# Variants of a minibinder against a Ruminococcus FMN-binding protein

The target is a pyridoxamine 5'-phosphate oxidase-related FMN-binding protein from Ruminococcus.

Target sequence: MKQITEILKKVGVFYIATTDSNGDPHVRPFGAVAEIDGMTCICTSNQKKCFKEMMHHSRVEISGMCGEMEWIRLTADVVELDSDEVRAAFLEQCPQVRGLYSVGDGIFEVFELQDPECIKYSFNAPPENI

Starting binder sequence: QSEPNKSREEIEAIVREPKNAGILAAFVFDNDPADFDTEADPDAYEDMLEEMAKAMGLEDTNDVVAAIEEWERRTFG

The predicted pose of the binder on its target:
């Protein structure tokens, strides 16, 4: 499993910052991450503002706590994986998501984090590239 | 405006069931209610509550809202 996927699983609740069509930032929590065919993936509903923002402007930044007094900043391009096979694989790895989404429901979407760059920070040590 | 149909004790039991706790956690962290585009999709939030109700075996979305509130209390309070 990639270190990016492992660190996001360790964070658990991670916050994704997106940019709207006016250039304004928006941020909200995400809680599910999967690794599918070597790709670190996240999911959302296509009825959400973040979906529309990510489809319009793919560059995102992710932050979250990965331990006591430790946090990350991860930048990536989010790319939609519009495949029911990928949707099914996501639900298999993250069965808790089945309560919200199903393959073929018309709203469940999966994104890959392409070219991720991740730095871990702490109060008492130099930043560490992941 | 509407009240839940289930009692406080019934809601607490629903939230403690591991399957339901997982659904509630996914909702809070993967589907921020404030991030729904209600101008484009005015029913999207209620539709999500209806899907959660089906998944949790509940008939009333007010019971889902009560379960979300109880889950938040247990997790963050």
């Amino acid at each position: 499993m990639k270190q990016i996927t492992e660190i996001l699983k360790k964070v658990g609740v991670f916050y994704i910052a997106t940019t709207d069509s006016n250039g304004d930032p928006h941020v909200r929590p995400f809680g599910a991450v999967a690794e599918i065919d070597g790709m670190t993936c996240i999911c959302t509903s296509n009825q959400k503002k973040c979906f529309k923002e990510m489809m319009h402007h793919s560059r995102v930044e992710i932050s979250g706590m990965c331990g006591e007094m430790e946090w990350i900043r991860l930048t990536a391009d989010v790319v939609e994986l519009d495949s029911d096979e990928v949707r099914a694989a996501f639900l298999e790895q993250c069965p808790q998501v089945r309560g919200l989404y199903s393959v073929g429901d018309g709203i469940f979407e999966v994104f890959e984090l392409q070219d991720p760059e991740c730095i871990k920070y702490s109060f008492n040590a130099p930043p560490e590239n992941i | 405006q509407s009240e839940p149909n289930k009692s406080r004790e019934e809601i607490e039991a629903i939230v403690r069931e591991p399957k339901n706790a997982g659904i509630l956690a996914a909702f809070v962290f993967d589907n921020d209610p404030a991030d729904f585009d209600t101008e484009a999709d005015p029913d999207a939030y209620e539709d999500m509550l209806e899907e959660m109700a089906k998944a949790m075996g509940l008939e009333d979305t007010n019971d889902v809202v009560a379960a979300i509130e109880e889950w938040e209390r247990r997790t963050f309070g």

All structures and effects on binding described here come from computational prediction, not from experiment.

## The loop between helices 2 and 3

Swapping binder Asp37 to Lys is predicted to be strongly unfavorable for binding. In the starting design, Asp37 forms a salt bridge with target Lys52 and a main-chain hydrogen bond with target Gln47. The variant has no reliable bound pose, plausibly because the swap sets one positive charge against another. The starting design remains the current lead.

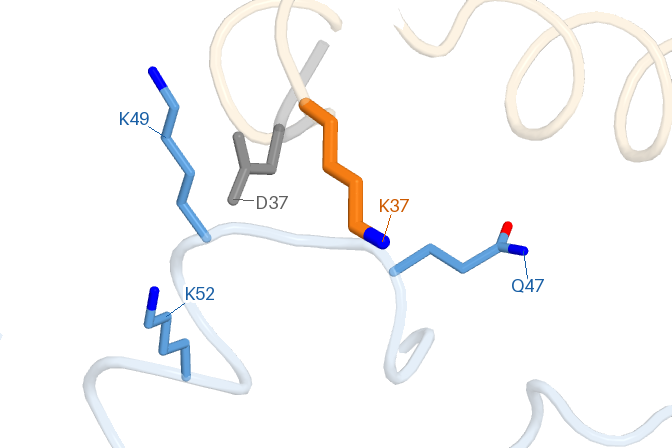
Binder Asp37 to Lys near target Gln47, Lys49 and Lys52, with the old side chain gray, the new one orange and target residues blue. In every panel, a dashed line is a polar contact in that particular model; a bond that most other predictions lack is treated as absent in the text.

Computed against the current lead, Asp35 to Trp is strongly negative for binding. Binder Asp35 pairs with target Arg28, rests against target Lys48, Lys49 and Cys50, and hydrogen-bonds to the backbone of that segment. A bulky, neutral indole is unlikely to replace a carboxylate in this polar niche, and the variant cannot be placed on the target with confidence.

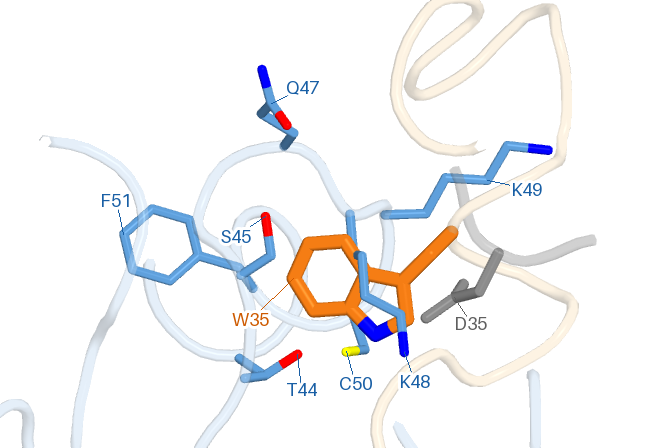
Binder Asp35 to Trp, laid onto the earlier design's pose, near target Lys48, Lys49 and Cys50.

After Asp41 to Val, the binder is predicted to hold the target far more loosely than the current lead does. This loop aspartate only brushes target Gln47 and Lys52, yet the variant's binding mode is uncertain. Losing a negative charge near a lysine may contribute, but such light contacts do not explain so large an effect.

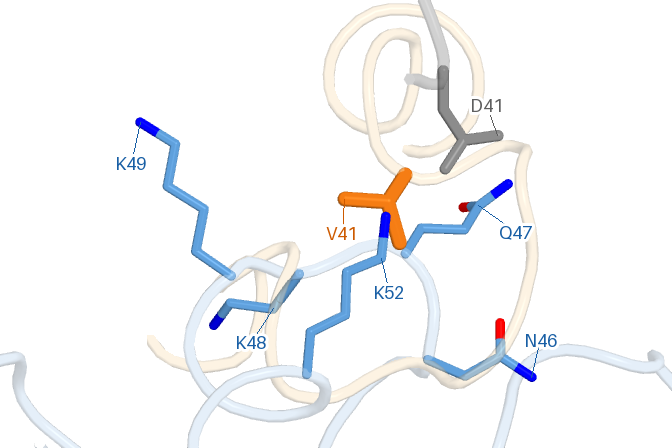
Binder Asp41 to Val, laid onto the earlier design's pose, near target Gln47 and Lys52.

With Asn31 to Tyr, the binder is expected to bind less tightly. Asn31, early in the loop, hydrogen-bonds to target Tyr101. The larger ring may not fit where the amide does, although the variant gives no dependable pose in which to check this.

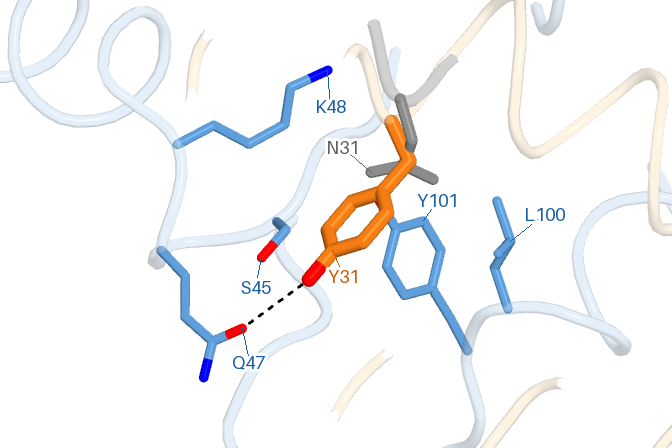
Binder Asn31 to Tyr near target Lys48, Leu100 and Tyr101.

Relative to the current lead, Phe36 to Tyr gives a roughly equivalent binder in the prediction. Either ring lies against target Lys48, so the added hydroxyl seems to matter little. Elsewhere, binder Asp41 gains contact with target Gln47, while binder Phe29 and Asp30 lose hydrogen bonds to the backbone of target Gly31 and Ala32, respectively. The swap is not kept.

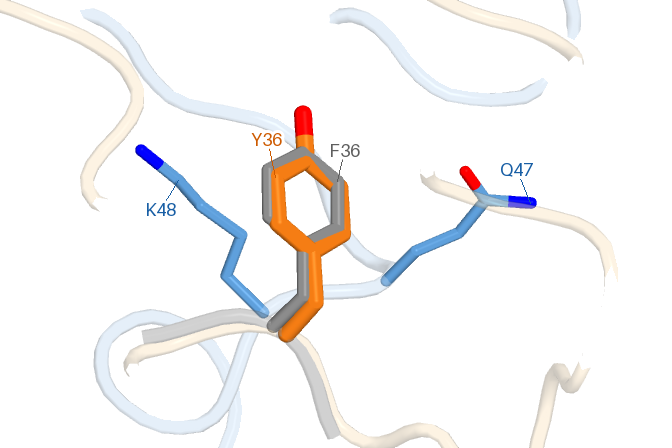
Binder Phe36 to Tyr beside target Gln47 and Lys48.

## The helices flanking the loop

Glu51 to Arg, in binder helix 3, is predicted to be favorable for binding. The glutamate merely grazes target Gly99, whereas the arginine lies against target Asp105 and Ile107 and forms a salt bridge with the aspartate. Reversing the charge probably suits this acidic neighbor, even though binder Asp30 gives up some contact with target Gly31 and Ala32. This variant becomes the current lead.

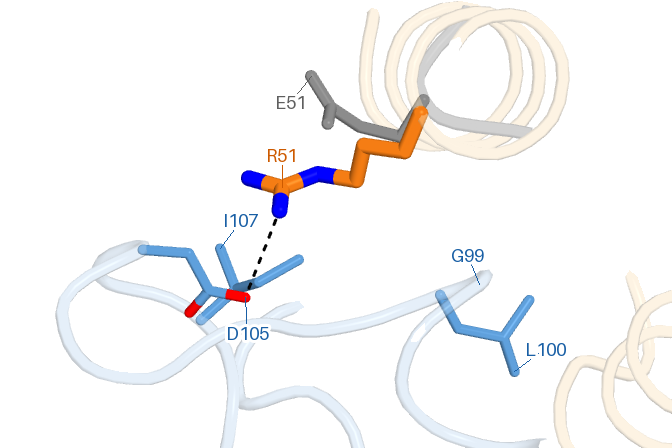
Binder Glu51 to Arg near target Gly99, Asp105 and Ile107.

The computed outcome of Phe29 to Tyr, in binder helix 2, is flat for binding. Both residues rest on target Val13 and make a main-chain hydrogen bond with target Phe30. The hydroxyl finds no new partner, and the current lead keeps Phe29.

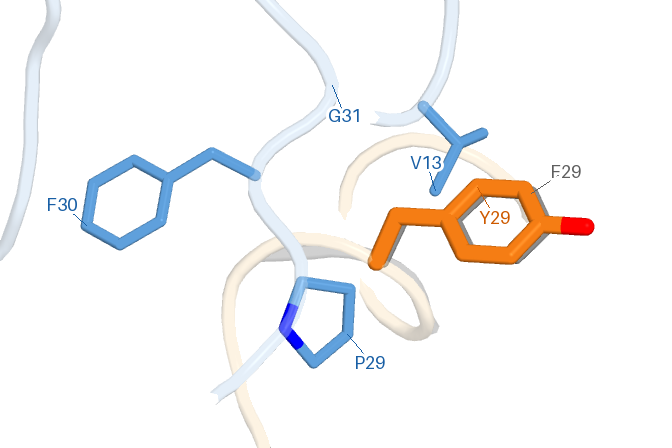
Binder Phe29 to Tyr near target Val13 and Phe30.

After Arg51 to Met, the binder's modelled hold on the target is much looser than the current lead's. Methionine contacts target Ile107 and Leu100 but cannot form the salt bridge with target Asp105. Binder Asp30 and Asn31 regain contacts seen in the starting design, but these and the nonpolar packing apparently fail to make up for the lost charge.

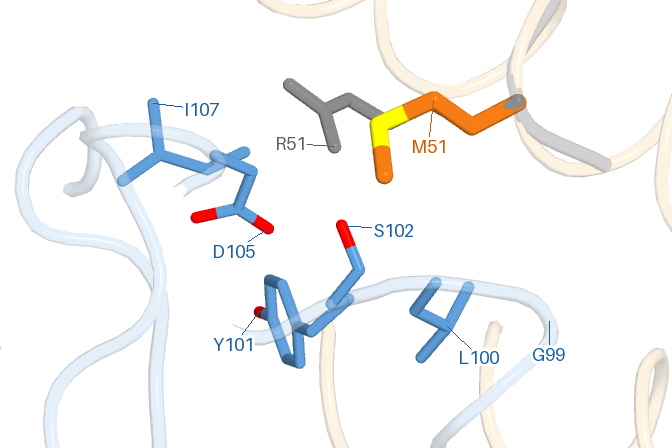
Binder Arg51 to Met near target Leu100, Asp105 and Ile107.

## The loop and helix 3

With Asp35 to Ala, the binder is expected to bind much less tightly. Alanine keeps the main-chain hydrogen bond with target Lys49 but loses the salt bridge to target Arg28, the packing against target Lys48 and Cys50, and the hydrogen bond to the Cys50 backbone. Binder Arg51 also stops packing against target Asp105. Since a small replacement and a large one both fare badly, the carboxylate itself is probably what position 35 needs.

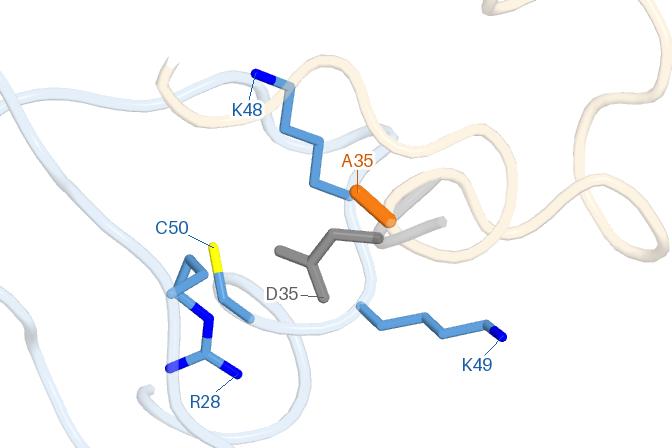
Binder Asp35 to Ala near target Arg28, Lys48, Lys49 and Cys50.

Relative to the current lead, Arg51 to Trp is predicted to make a far poorer binder. Tryptophan offers ample surface for target Ile107 but no charge to replace arginine's pairing with target Asp105, and no trustworthy pose emerges. Its rigid bulk may add to the penalty.

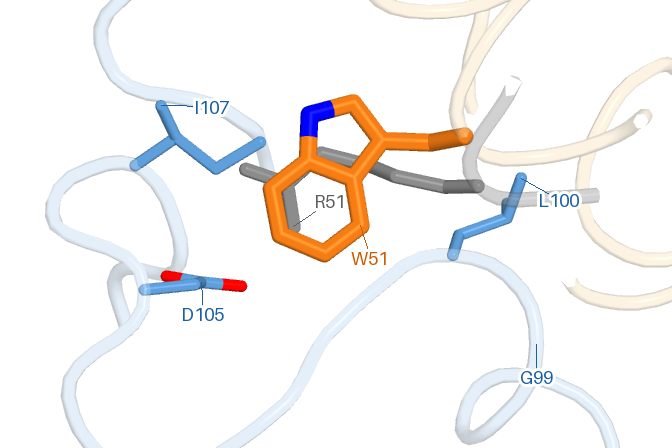
Binder Arg51 to Trp near target Leu100, Asp105 and Ile107.

Asp32 to Gly, in the binder loop, has a favorable predicted effect on binding. In the current lead the aspartate only skims target Arg28 and Lys48. Glycine keeps a glancing contact with Lys48, and binder Phe36 now also leans on target Gln47. Glycine may allow a backbone shape that seats the loop better, though the direct contacts reveal little. The variant, carrying Gly32 and Arg51, becomes the current lead.

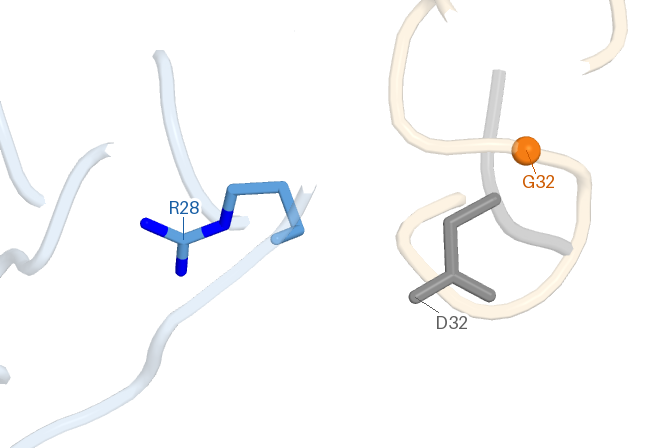
Binder Asp32 to Gly near target Arg28.

Computed against this new lead, Arg51 to Met is strongly negative for binding. Here arginine's only steady contact is with target Ile107. Methionine lies on target Leu100 instead, and binder Asn31 loses a hydrogen bond to target Thr44. No steady salt bridge is lost this time, so the positive charge may help through a looser attraction to target Asp105.

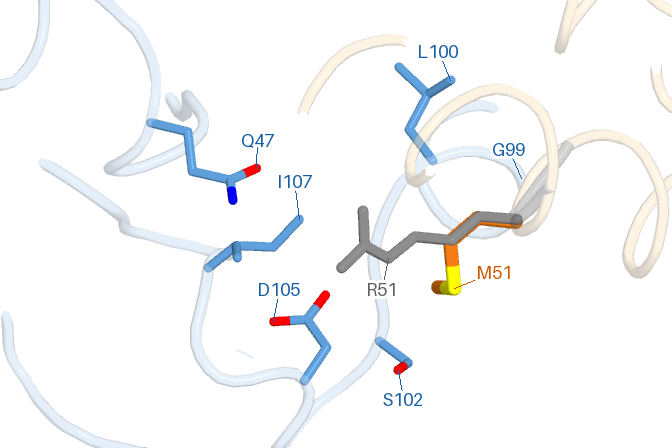
Binder Arg51 to Met near target Gly99, Leu100, Asp105 and Ile107.

After Met48 to Ala, the binder is predicted to grip the target more loosely than the current lead does. Met48 reaches from helix 3 to target Leu100 and Tyr101, while alanine makes no lasting contact. Binder Arg51 also trades target Ile107 for a hydrogen bond to the Leu100 backbone, and binder Asp41 loses the salt bridge it now makes with target Lys52. Lost hydrophobic packing is the simplest explanation.

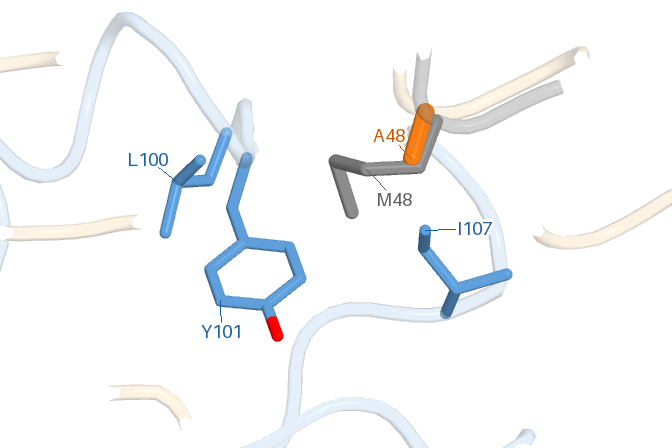
Binder Met48 to Ala near target Leu100, Tyr101 and Ile107.

## Across the interface from helix 2 to helix 3

With Phe29 to Ile, the binder is expected to bind about as tightly as the current lead. Isoleucine still covers target Val13, though a main-chain hydrogen bond with target Gly31 disappears. Binder Asp37 gains contact with target Lys49, and binder Asp30 leaves target Leu100. An aromatic ring appears unnecessary here, but the swap is not carried forward.

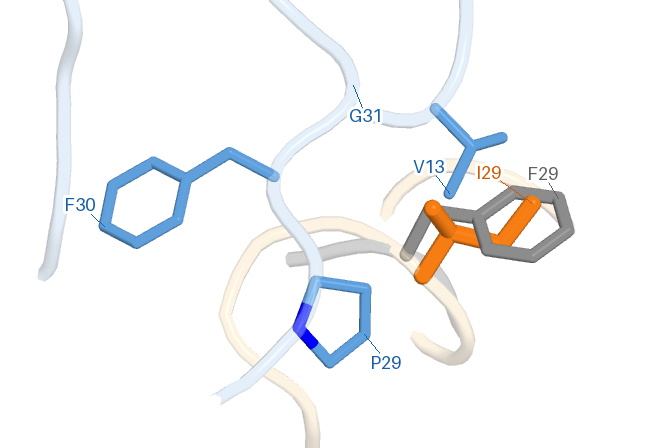
Binder Phe29 to Ile near target Val13 and Gly31.

Compared with the current lead, Asp37 to Gln yields a much poorer predicted binder. Glutamine has no stable target contact, losing both the salt bridge with target Lys52 and the main-chain bond with target Gln47. Binder Phe29, Asp30 and Asn31 shed contacts too. Together with the lysine variant, this suggests that a short acidic side chain here helps anchor the loop.

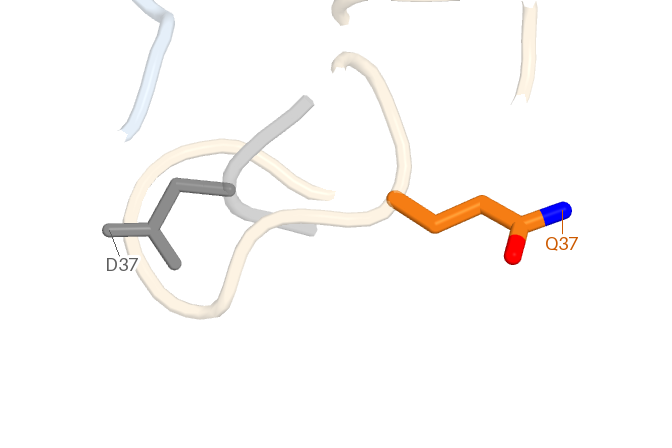
Binder Asp37 to Gln, with the old binder laid onto the new pose and no target residue close enough to draw.

Ala26 to Glu, in binder helix 2, is modelled as unfavorable for binding. Alanine sits against target Gln96 and Leu100, and glutamate reaches target Val97 as well. However, binder Phe29 and Asn31 lose main-chain bonds with target Gly31 and Pro29, and binder Asp30 parts from target Leu100. A longer, charged side chain in this largely nonpolar spot may push its neighbors out of position.

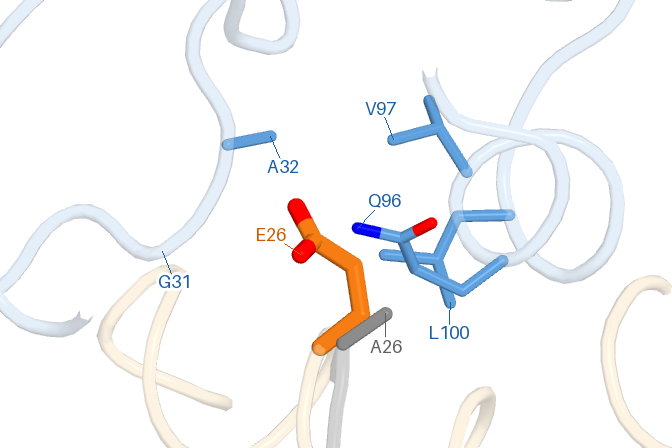
Binder Ala26 to Glu near target Gln96, Val97 and Leu100.

Computed against the current lead, Ala25 to Arg is positive for binding. This helix 2 alanine has no persistent target contact, and arginine only grazes target Gly12 and Val13, while binder Phe36 loses its contact with target Gln47. The contacts do not account for the gain. The variant becomes the current lead.

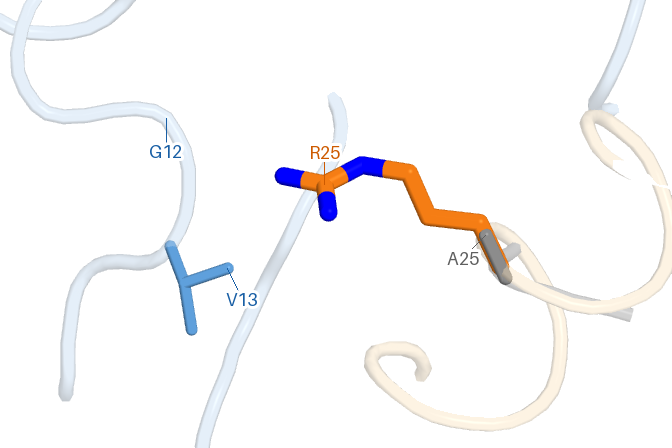
Binder Ala25 to Arg near target Gly12 and Val13.

After Arg51 to Lys, the binder is predicted to hold the target about as tightly as the current lead does. Arginine rests on target Ile107, whereas lysine forms a salt bridge with target Asp105. Set beside glutamate, methionine and tryptophan, this result points to positive charge as the useful property. Arg51 is retained.

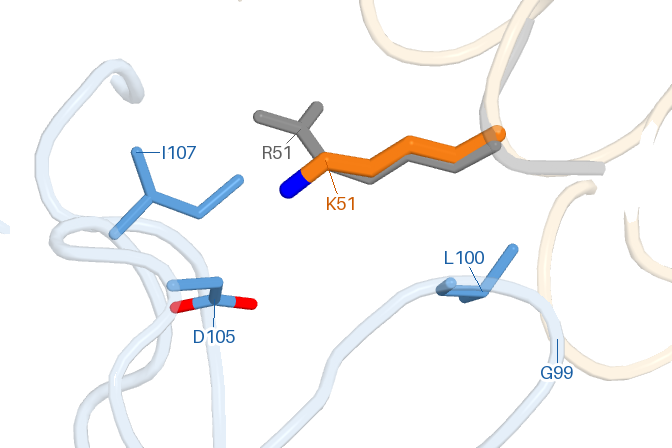
Binder Arg51 to Lys near target Asp105 and Ile107.

## The whole interface

The best design combines Glu51 to Arg, Asp32 to Gly and Ala25 to Arg, and is predicted to bind far better than the starting design.

Final binder sequence: QSEPNKSREEIEAIVREPKNAGILRAFVFDNGPADFDTEADPDAYEDMLERMAKAMGLEDTNDVVAAIEEWERRTFG

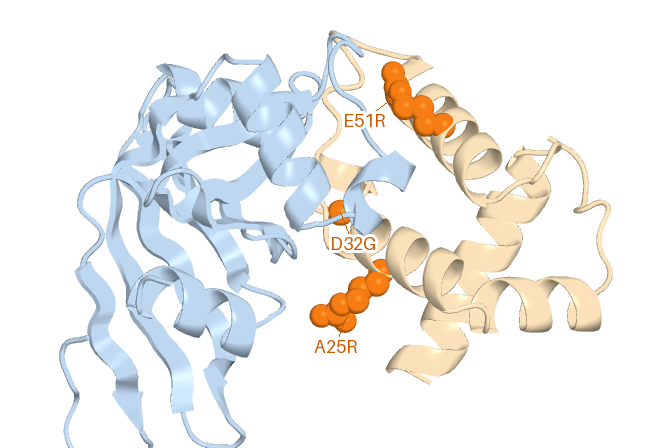
The final complex, with the target pale blue, the binder pale orange and the side chains that differ from the start as orange spheres.

The predictions favor a binder loop that presents short acidic side chains to the target's basic patch. Binder Asp35 pairs with target Arg28, and binder Asp37 and Asp41 with target Lys52. In the final design, binder Asp30 also pairs with target Lys48, though no variant tests it, and binder Asn31 hydrogen-bonds to target Pro29, Thr44 and Lys48. Acidity is not favored throughout the loop, since glycine outperforms aspartate at position 32.

On the binder's helices, the predictions favor methionine at 48 against target Leu100 and Tyr101, a small residue at 26, and arginine or lysine at 51 near target Asp105. Binder position 29 accepts phenylalanine, tyrosine or isoleucine against target Val13, and arginine is preferred to alanine at 25 for reasons that remain unclear. The binder changes predicted to be worth avoiding are removing the negative charge at 35, 37 or 41, putting tyrosine at 31 or glutamate at 26, truncating Met48, and leaving position 51 without a positive charge.